Q: The target is the T6SS Transcription factor RovC-like DNA binding domain-containing protein from Hyphomicrobiales: MNGSTGTDGTQSSTLRDEVPWSESLTSYDRQHFKIYLRILDACADNASEEEMAHRILGIDPSIEPVRAKKALRSHIDRANWMVTTGYKELFAG

The starting antibody Fv, with each chain numbered sequentially, is: VH: QVQLVQSGAEVKKPGSSVKVSCKASGYTFTEAAISWVRQAPGQGLEYLGLILPEFDYANYNEKFKGRVTITADKSTSTAYMELSSLRSEDTAVYYCARRELHFDKGAPLKHVWGQGTMVTVSS VL: DVVMTQSPLSLPVTLGQPASISCRSSQSLSGGNPPGILYWFQQRPGQSPRRLIYKTSNRDSGVPDRFSGSGSGTDFTLKISRVEAEDVGVYYCMQQNFLSPTFGQGTKLEIK

A: All structures and outcomes here come from computation, and none from experiment.

Q: In the first trial, does heavy-chain E54I gain or lose affinity compared with the starting baseline?

A: It loses predicted affinity. Heavy-chain Glu54, in CDR-H2, forms a salt bridge with Arg30 on a target helix. Isoleucine has no charge to pair with arginine, which probably explains the loss, though the variant cannot be placed reliably on the target.

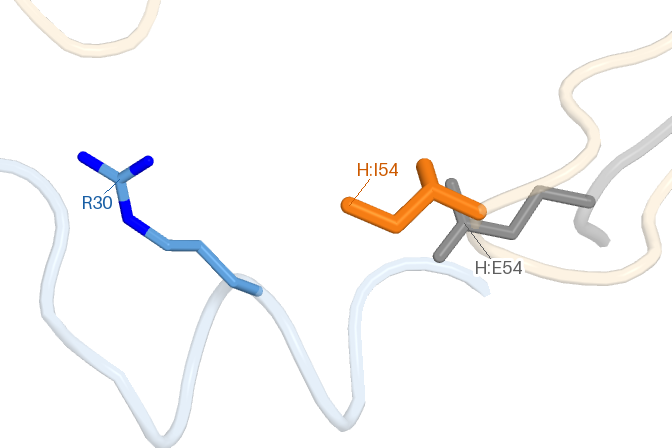
Heavy-chain E54I, with the old side chain in gray, the new one in orange and target Arg30 in blue. Only one of the repeated predictions is pictured each time, with dashes for its possible hydrogen bonds; the description keeps to bonds found in a majority of the models.

Q: Is heavy-chain L101R together with heavy-chain L109H bad news for binding?

A: Yes, predicted binding suffers. In the baseline's CDR-H3, Leu101 rests against target Leu90 and Phe91, and Leu109 against target Gly93. The variant has no trustworthy pose. Arginine seems a poor match for a hydrophobic patch, but either swap could be responsible.

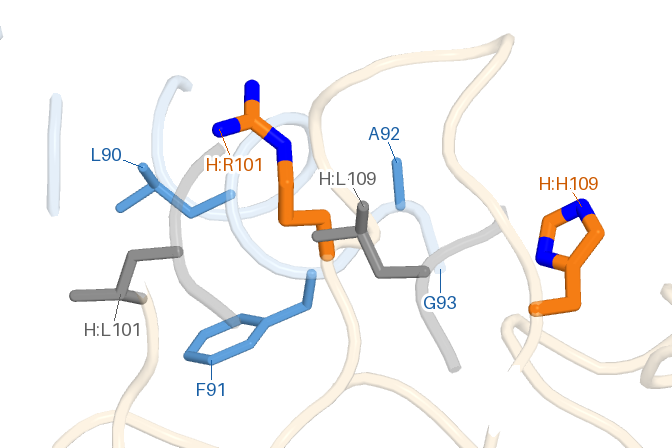
Heavy-chain L101R and L109H, overlaid on the earlier pose near target Leu90, Phe91 and Gly93.

Q: Up, down or flat: binding after light-chain G36V and Y54F?

A: Down, in the prediction. Light-chain Gly36 in CDR-L1 grazes target Tyr87, while the framework's Tyr54 lies against target Gly93. Valine restricts a backbone that glycine leaves flexible, and phenylalanine lacks tyrosine's hydroxyl. With two swaps and an uncertain pose, the cause stays open.

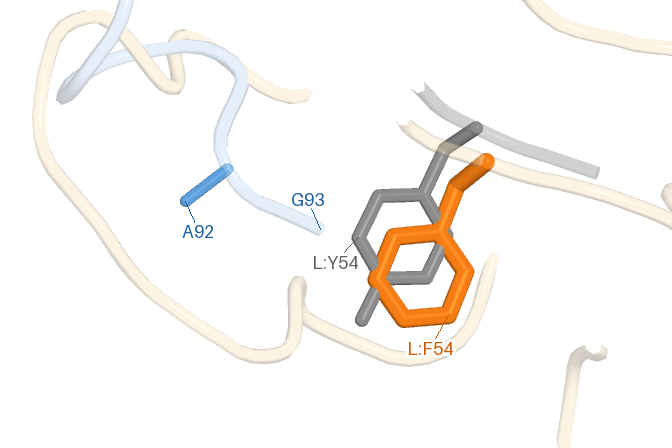
Light-chain Y54F, overlaid on the earlier pose beside target Ala92 and Gly93.

Q: Would dropping heavy-chain E100P mean missing a better binder?

A: Yes, it is predicted to bind far better, and it becomes the baseline. Heavy-chain Glu100 only brushes target Leu90, and proline brushes Leu90 and Phe91. Elsewhere, heavy-chain His102 gains packing with target Leu90, light-chain Pro35 moves from target Tyr87 to Lys88, and light-chain Gln96 gains a backbone hydrogen bond to Tyr87. Some contacts go, including light-chain Tyr39's hydrogen bond to target Phe91. Proline may hold CDR-H3 in a useful shape, and removing a charge near hydrophobic residues may also help.

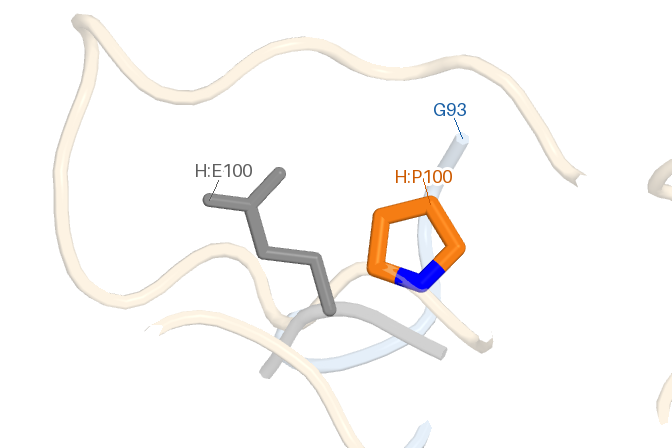
Heavy-chain E100P, shown with target Gly93.

Q: Which binds more tightly, the heavy-chain Y57K variant or the baseline?

A: The baseline, by a wide predicted margin. Heavy-chain Tyr57 in CDR-H2 lies against target Leu37 and Asp41 and hydrogen-bonds to the aspartate. Lysine could in principle pair with that acid, yet no dependable pose emerges. This suggests that a positive charge cannot replace the ring and its hydroxyl.

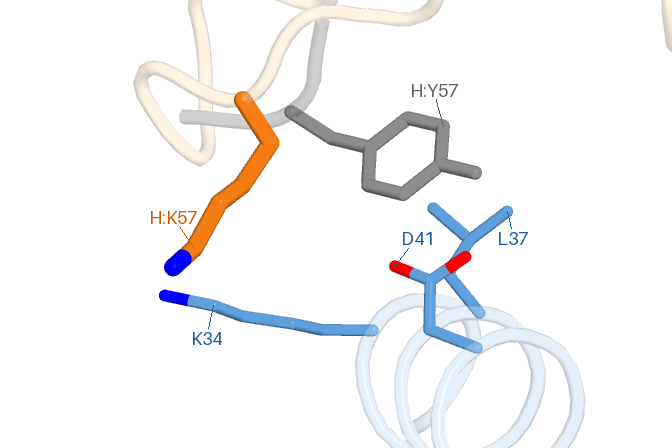
Heavy-chain Y57K, overlaid on the earlier pose near target Lys34, Leu37 and Asp41.

Q: Is binding preserved with heavy-chain H102T?

A: No, it is predicted to fall. Heavy-chain His102 packs against target Leu90 and Ala92 and hydrogen-bonds to the backbone of Gly93. Threonine retains only the backbone-to-backbone bond with Leu90, and light-chain Tyr54 loses target Ala92 as well. Threonine is probably too short to reach along the target's tail.

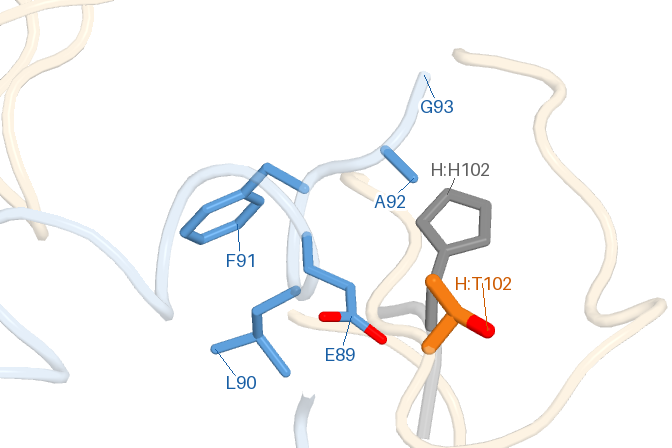
Heavy-chain H102T beside target residues Glu89 through Gly93.

Q: Does light-chain P35N gain or lose affinity?

A: Neither: predicted affinity is about the same, so the baseline stays. Light-chain Pro35 touches target Thr84 and Lys88 and makes a backbone hydrogen bond to Tyr87, whereas asparagine only skims Lys88. A few other contacts disappear too, but light-chain Phe98 picks up target Phe33 and Leu37, which may compensate.

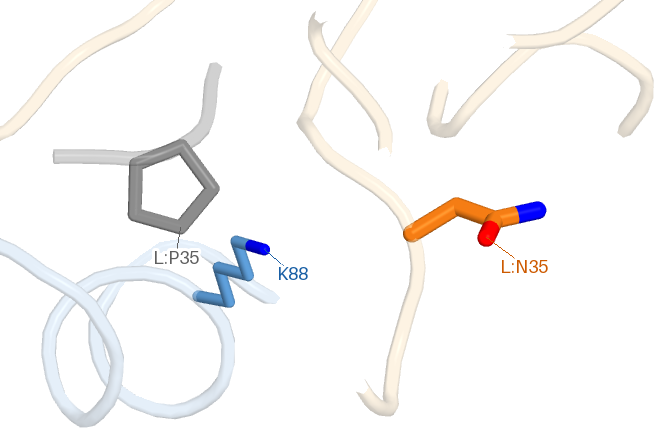
Light-chain P35N near target Lys88, with the old binder overlaid on the new pose.

Q: Is heavy-chain L101G bad news for binding?

A: Yes, modelled binding suffers badly. Heavy-chain Leu101 covers target Leu90 and Phe91, while glycine makes only a glancing contact with Ala92. The binder shifts, and despite some new contacts, heavy-chain Tyr57 loses target Asp41 and heavy-chain His102 loses its backbone bond to Leu90. The leucine appears to anchor the wider interface.

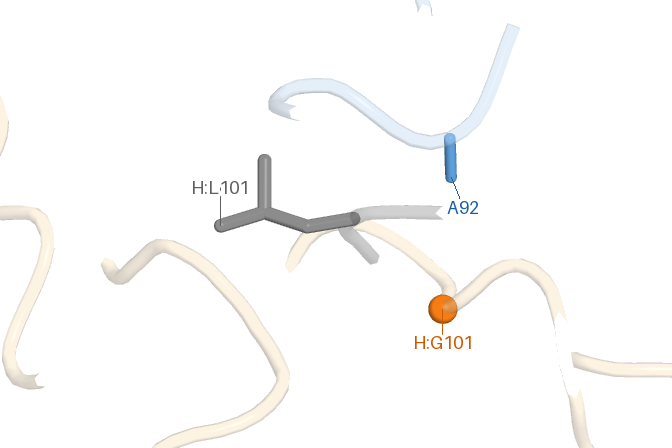
Heavy-chain L101G near target Ala92, with the old binder overlaid on the new pose.

Q: Up, down or flat after light-chain P35V and F98R?

A: Sharply down in the prediction, with no reliable pose. Light-chain Phe98, in CDR-L3, sits among target Leu40, Met82, Val83 and Tyr87, where burying a charged arginine would probably be costly. Light-chain Pro35's contacts with target Thr84, Tyr87 and Lys88 are also at stake, so neither swap takes the blame alone.

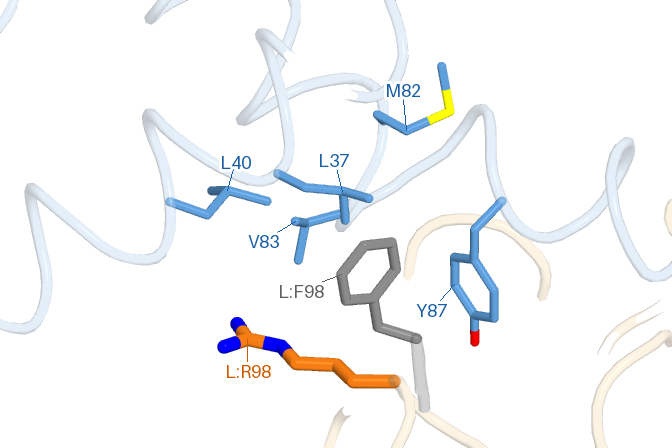
Light-chain F98R, overlaid on the earlier pose among target Leu37, Leu40, Met82, Val83 and Tyr87.

Q: Would leaving out light-chain Y54W mean missing a better binder?

A: No, computed binding declines. Light-chain Tyr54 contacts both Ala92 and Gly93 at the target's end, and tryptophan keeps only Gly93. Light-chain Pro35 also loses target Lys88, although packing is gained elsewhere. The larger ring may fit less well against this tail.

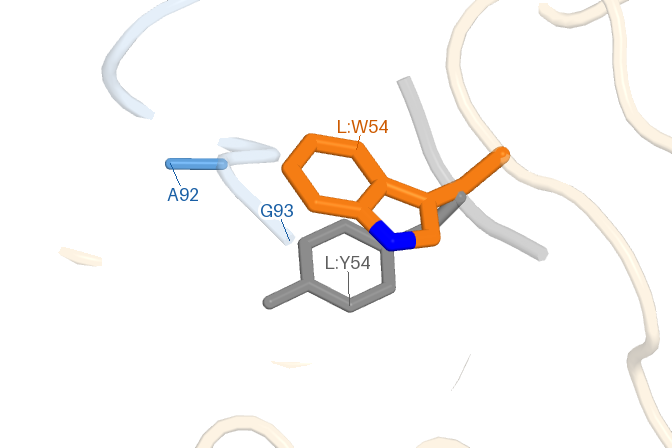
Light-chain Y54W beside target Ala92 and Gly93.

Q: Which binds more tightly, the baseline or a variant with heavy-chain L101W and light-chain P34M?

A: The baseline is predicted to, by far. The tryptophan keeps target Phe91 but trades Leu90 for Phe33. Light-chain Pro34 touches target Val83, while methionine finds no lasting partner. The binder moves, and heavy-chain His102 loses its packing with target Leu90 and Ala92. Tryptophan's bulk could cause this, but the trial does not separate the swaps.

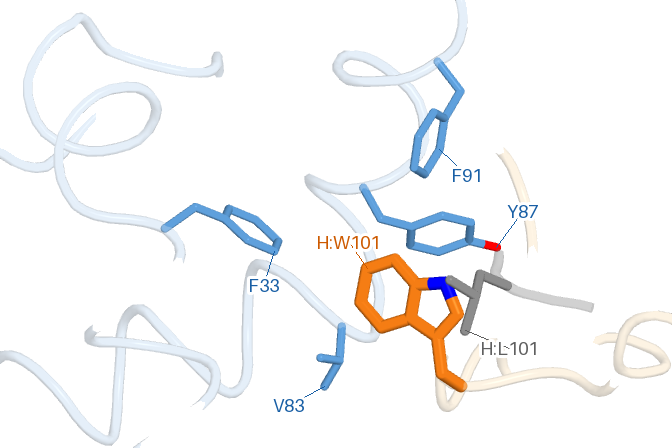
Heavy-chain L101W among target Phe33, Val83, Tyr87 and Phe91, with the old binder overlaid on the new pose.

Q: Is binding preserved with heavy-chain E54Y and light-chain N97M?

A: No, predicted binding is greatly reduced, and the pose is uncertain. Tyrosine, like isoleucine earlier, cannot replace heavy-chain Glu54's salt bridge to target Arg30. Light-chain Asn97 scarcely meets target Tyr87, but changing it could disturb CDR-L3, so both swaps may contribute.

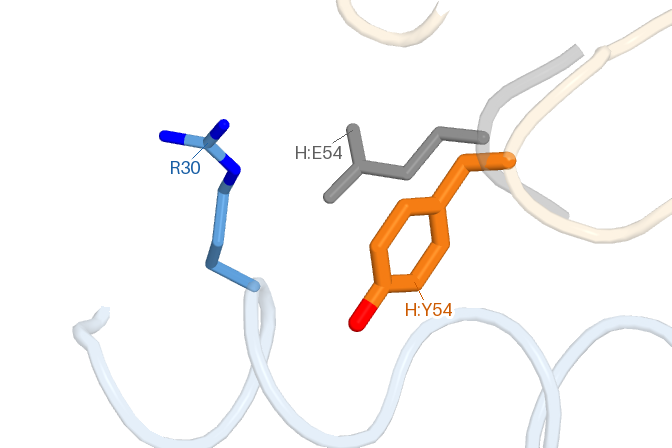
Heavy-chain E54Y, overlaid on the earlier pose beside target Arg30.

Q: Does heavy-chain L101N with heavy-chain D104P gain or lose affinity?

A: It loses a great deal of predicted affinity and yields no convincing pose. Polar asparagine is an unlikely substitute for leucine against target Leu90 and Phe91. Heavy-chain Asp104 only grazes target Arg30, but proline there might distort CDR-H3. The share of each swap is unknown.

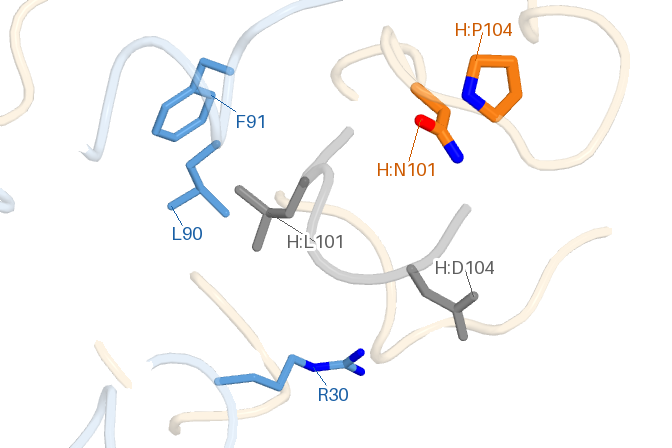
Heavy-chain L101N and D104P, overlaid on the earlier pose near target Arg30, Leu90 and Phe91.

Q: Is heavy-chain L101I bad news for binding?

A: Yes, predicted binding suffers heavily. Isoleucine still meets target Leu90 and Phe91, so the local contacts do not explain the drop. Farther away, heavy-chain Glu54 loses its salt bridge, light-chain Tyr54 loses target Ala92, and light-chain Phe98 loses a backbone hydrogen bond to target Tyr87. Branching closer to the backbone may subtly change how the binder sits.

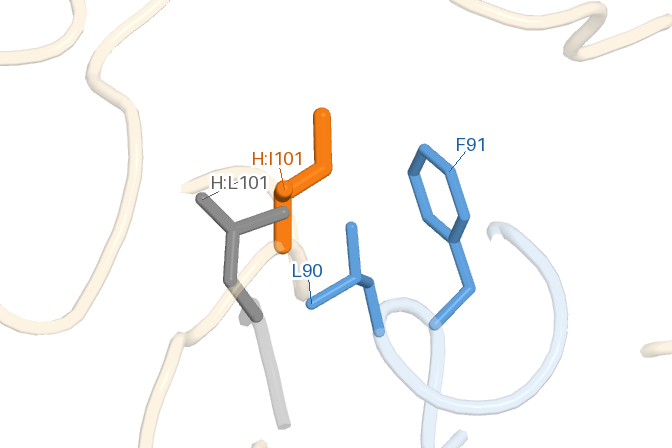
Heavy-chain L101I beside target Leu90 and Phe91.

Q: Up, down or flat after heavy-chain F55Y?

A: Up, as predicted, and the swap joins the baseline. Heavy-chain Phe55 rests on target Phe33 and Lys34. Tyrosine keeps both, adding a hydrogen bond to the backbone of target Arg30 and a backbone hydrogen bond with Lys34. Heavy-chain Leu52 and Phe103 and light-chain Phe98 also gain packing. The hydroxyl seems to add a polar attachment without sacrificing the ring's fit.

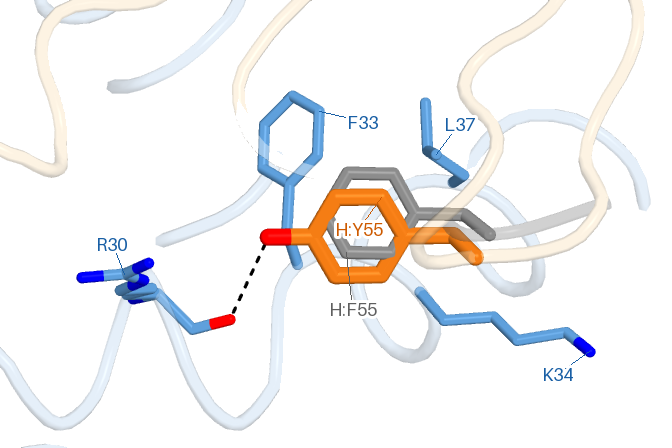
Heavy-chain F55Y with target Arg30, Phe33, Lys34 and Leu37.

Q: Would skipping heavy-chain E31D mean missing a better binder?

A: No, it is expected to bind about the same, and it is not carried forward. Heavy-chain Glu31 in CDR-H1 has no stable target contact, while aspartate forms a salt bridge with target Arg30. That arginine already pairs with heavy-chain Glu54, so another acid may add little.

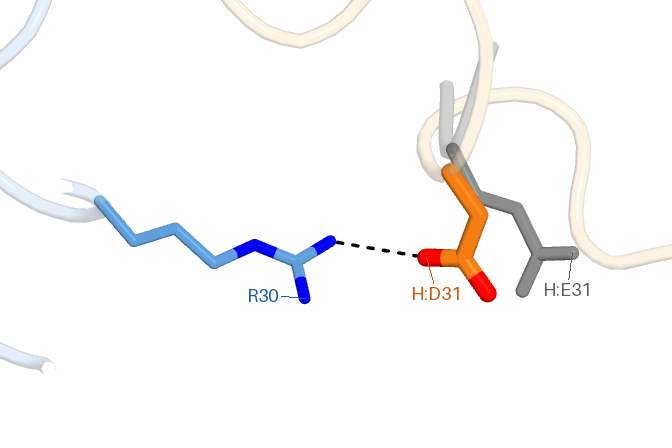
Heavy-chain E31D beside target Arg30.

Q: Which binds more tightly, the baseline or a variant with heavy-chain L109K and light-chain N33G?

A: The variant is predicted to, and both swaps enter the baseline. Neither leucine nor lysine at heavy-chain position 109 contacts the target steadily. Light-chain Asn33 brushes target Thr84, and glycine brushes Lys88 instead. Around it, light-chain Ser30 and Pro34 gain backbone hydrogen bonds to target Lys88, Pro34 moves from target Val83 to Thr85, and light-chain Pro35 releases target Thr84 and Tyr87. Glycine may let CDR-L1 resettle, but neither swap is tested alone.

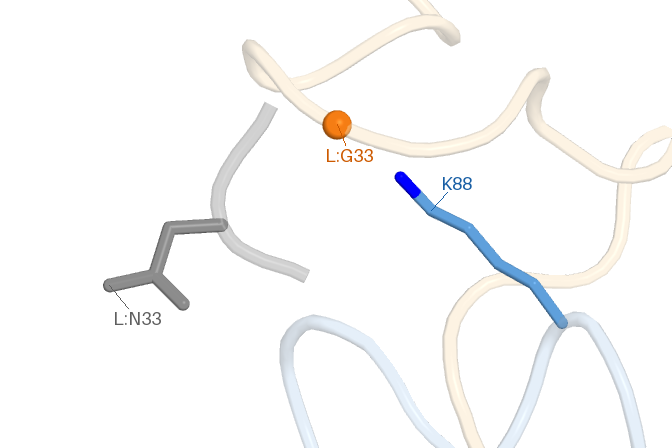
Light-chain N33G near target Lys88, with the old binder overlaid on the new pose.

Q: Is binding preserved with light-chain Y54L?

A: Yes, predicted binding is essentially preserved, and the baseline keeps its tyrosine. Leucine gives up the packing with target Gly93 and only skims Ala92. Among other changes, light-chain Lys55 takes over from light-chain Arg51 in hydrogen-bonding to Gly93's backbone, so gains and losses may cancel.

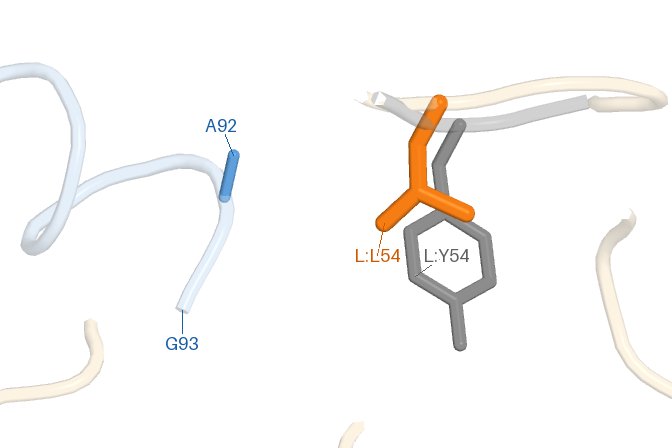
Light-chain Y54L beside target Ala92 and Gly93.

Q: Which design ranks highest overall?

A: The one carrying heavy-chain F55Y, E100P and L109K with light-chain N33G. It is predicted to bind far better than the start, with a confidently modelled interface: VH: QVQLVQSGAEVKKPGSSVKVSCKASGYTFTEAAISWVRQAPGQGLEYLGLILPEYDYANYNEKFKGRVTITADKSTSTAYMELSSLRSEDTAVYYCARRPLHFDKGAPKKHVWGQGTMVTVSS VL: DVVMTQSPLSLPVTLGQPASISCRSSQSLSGGGPPGILYWFQQRPGQSPRRLIYKTSNRDSGVPDRFSGSGSGTDFTLKISRVEAEDVGVYYCMQQNFLSPTFGQGTKLEIK

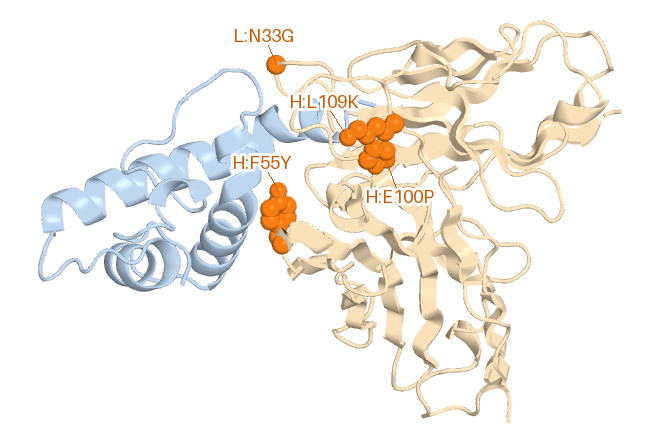
The whole final complex, with the target in pale blue, the binder in pale orange and side chains that differ from the start as orange spheres.

Q: What does this target want from a binder?

A: The predictions favor closely fitted hydrophobic side chains on its helices: heavy-chain Leu101 on target Leu90 and Phe91, heavy-chain Phe103 around target Leu25 and Phe33, and light-chain Phe98 among target Leu40, Met82, Val83 and Tyr87. For polar contacts, they favor heavy-chain Glu54 facing target Arg30, tyrosines at heavy-chain 55 and 57 that both pack and hydrogen-bond, and heavy-chain His102 along the target's tail. They also favor proline at heavy-chain 100, probably for loop shape, and light-chain Gly33 with heavy-chain Lys109 as a pair.

They argue against replacing heavy-chain Leu101, even with isoleucine, removing heavy-chain Glu54's charge, or shortening heavy-chain His102 to threonine. Light-chain position 54 tolerates leucine but fares worse with tryptophan. A positive charge is disfavored in place of heavy-chain Tyr57 and, judging from a paired swap, probably in place of light-chain Phe98 too.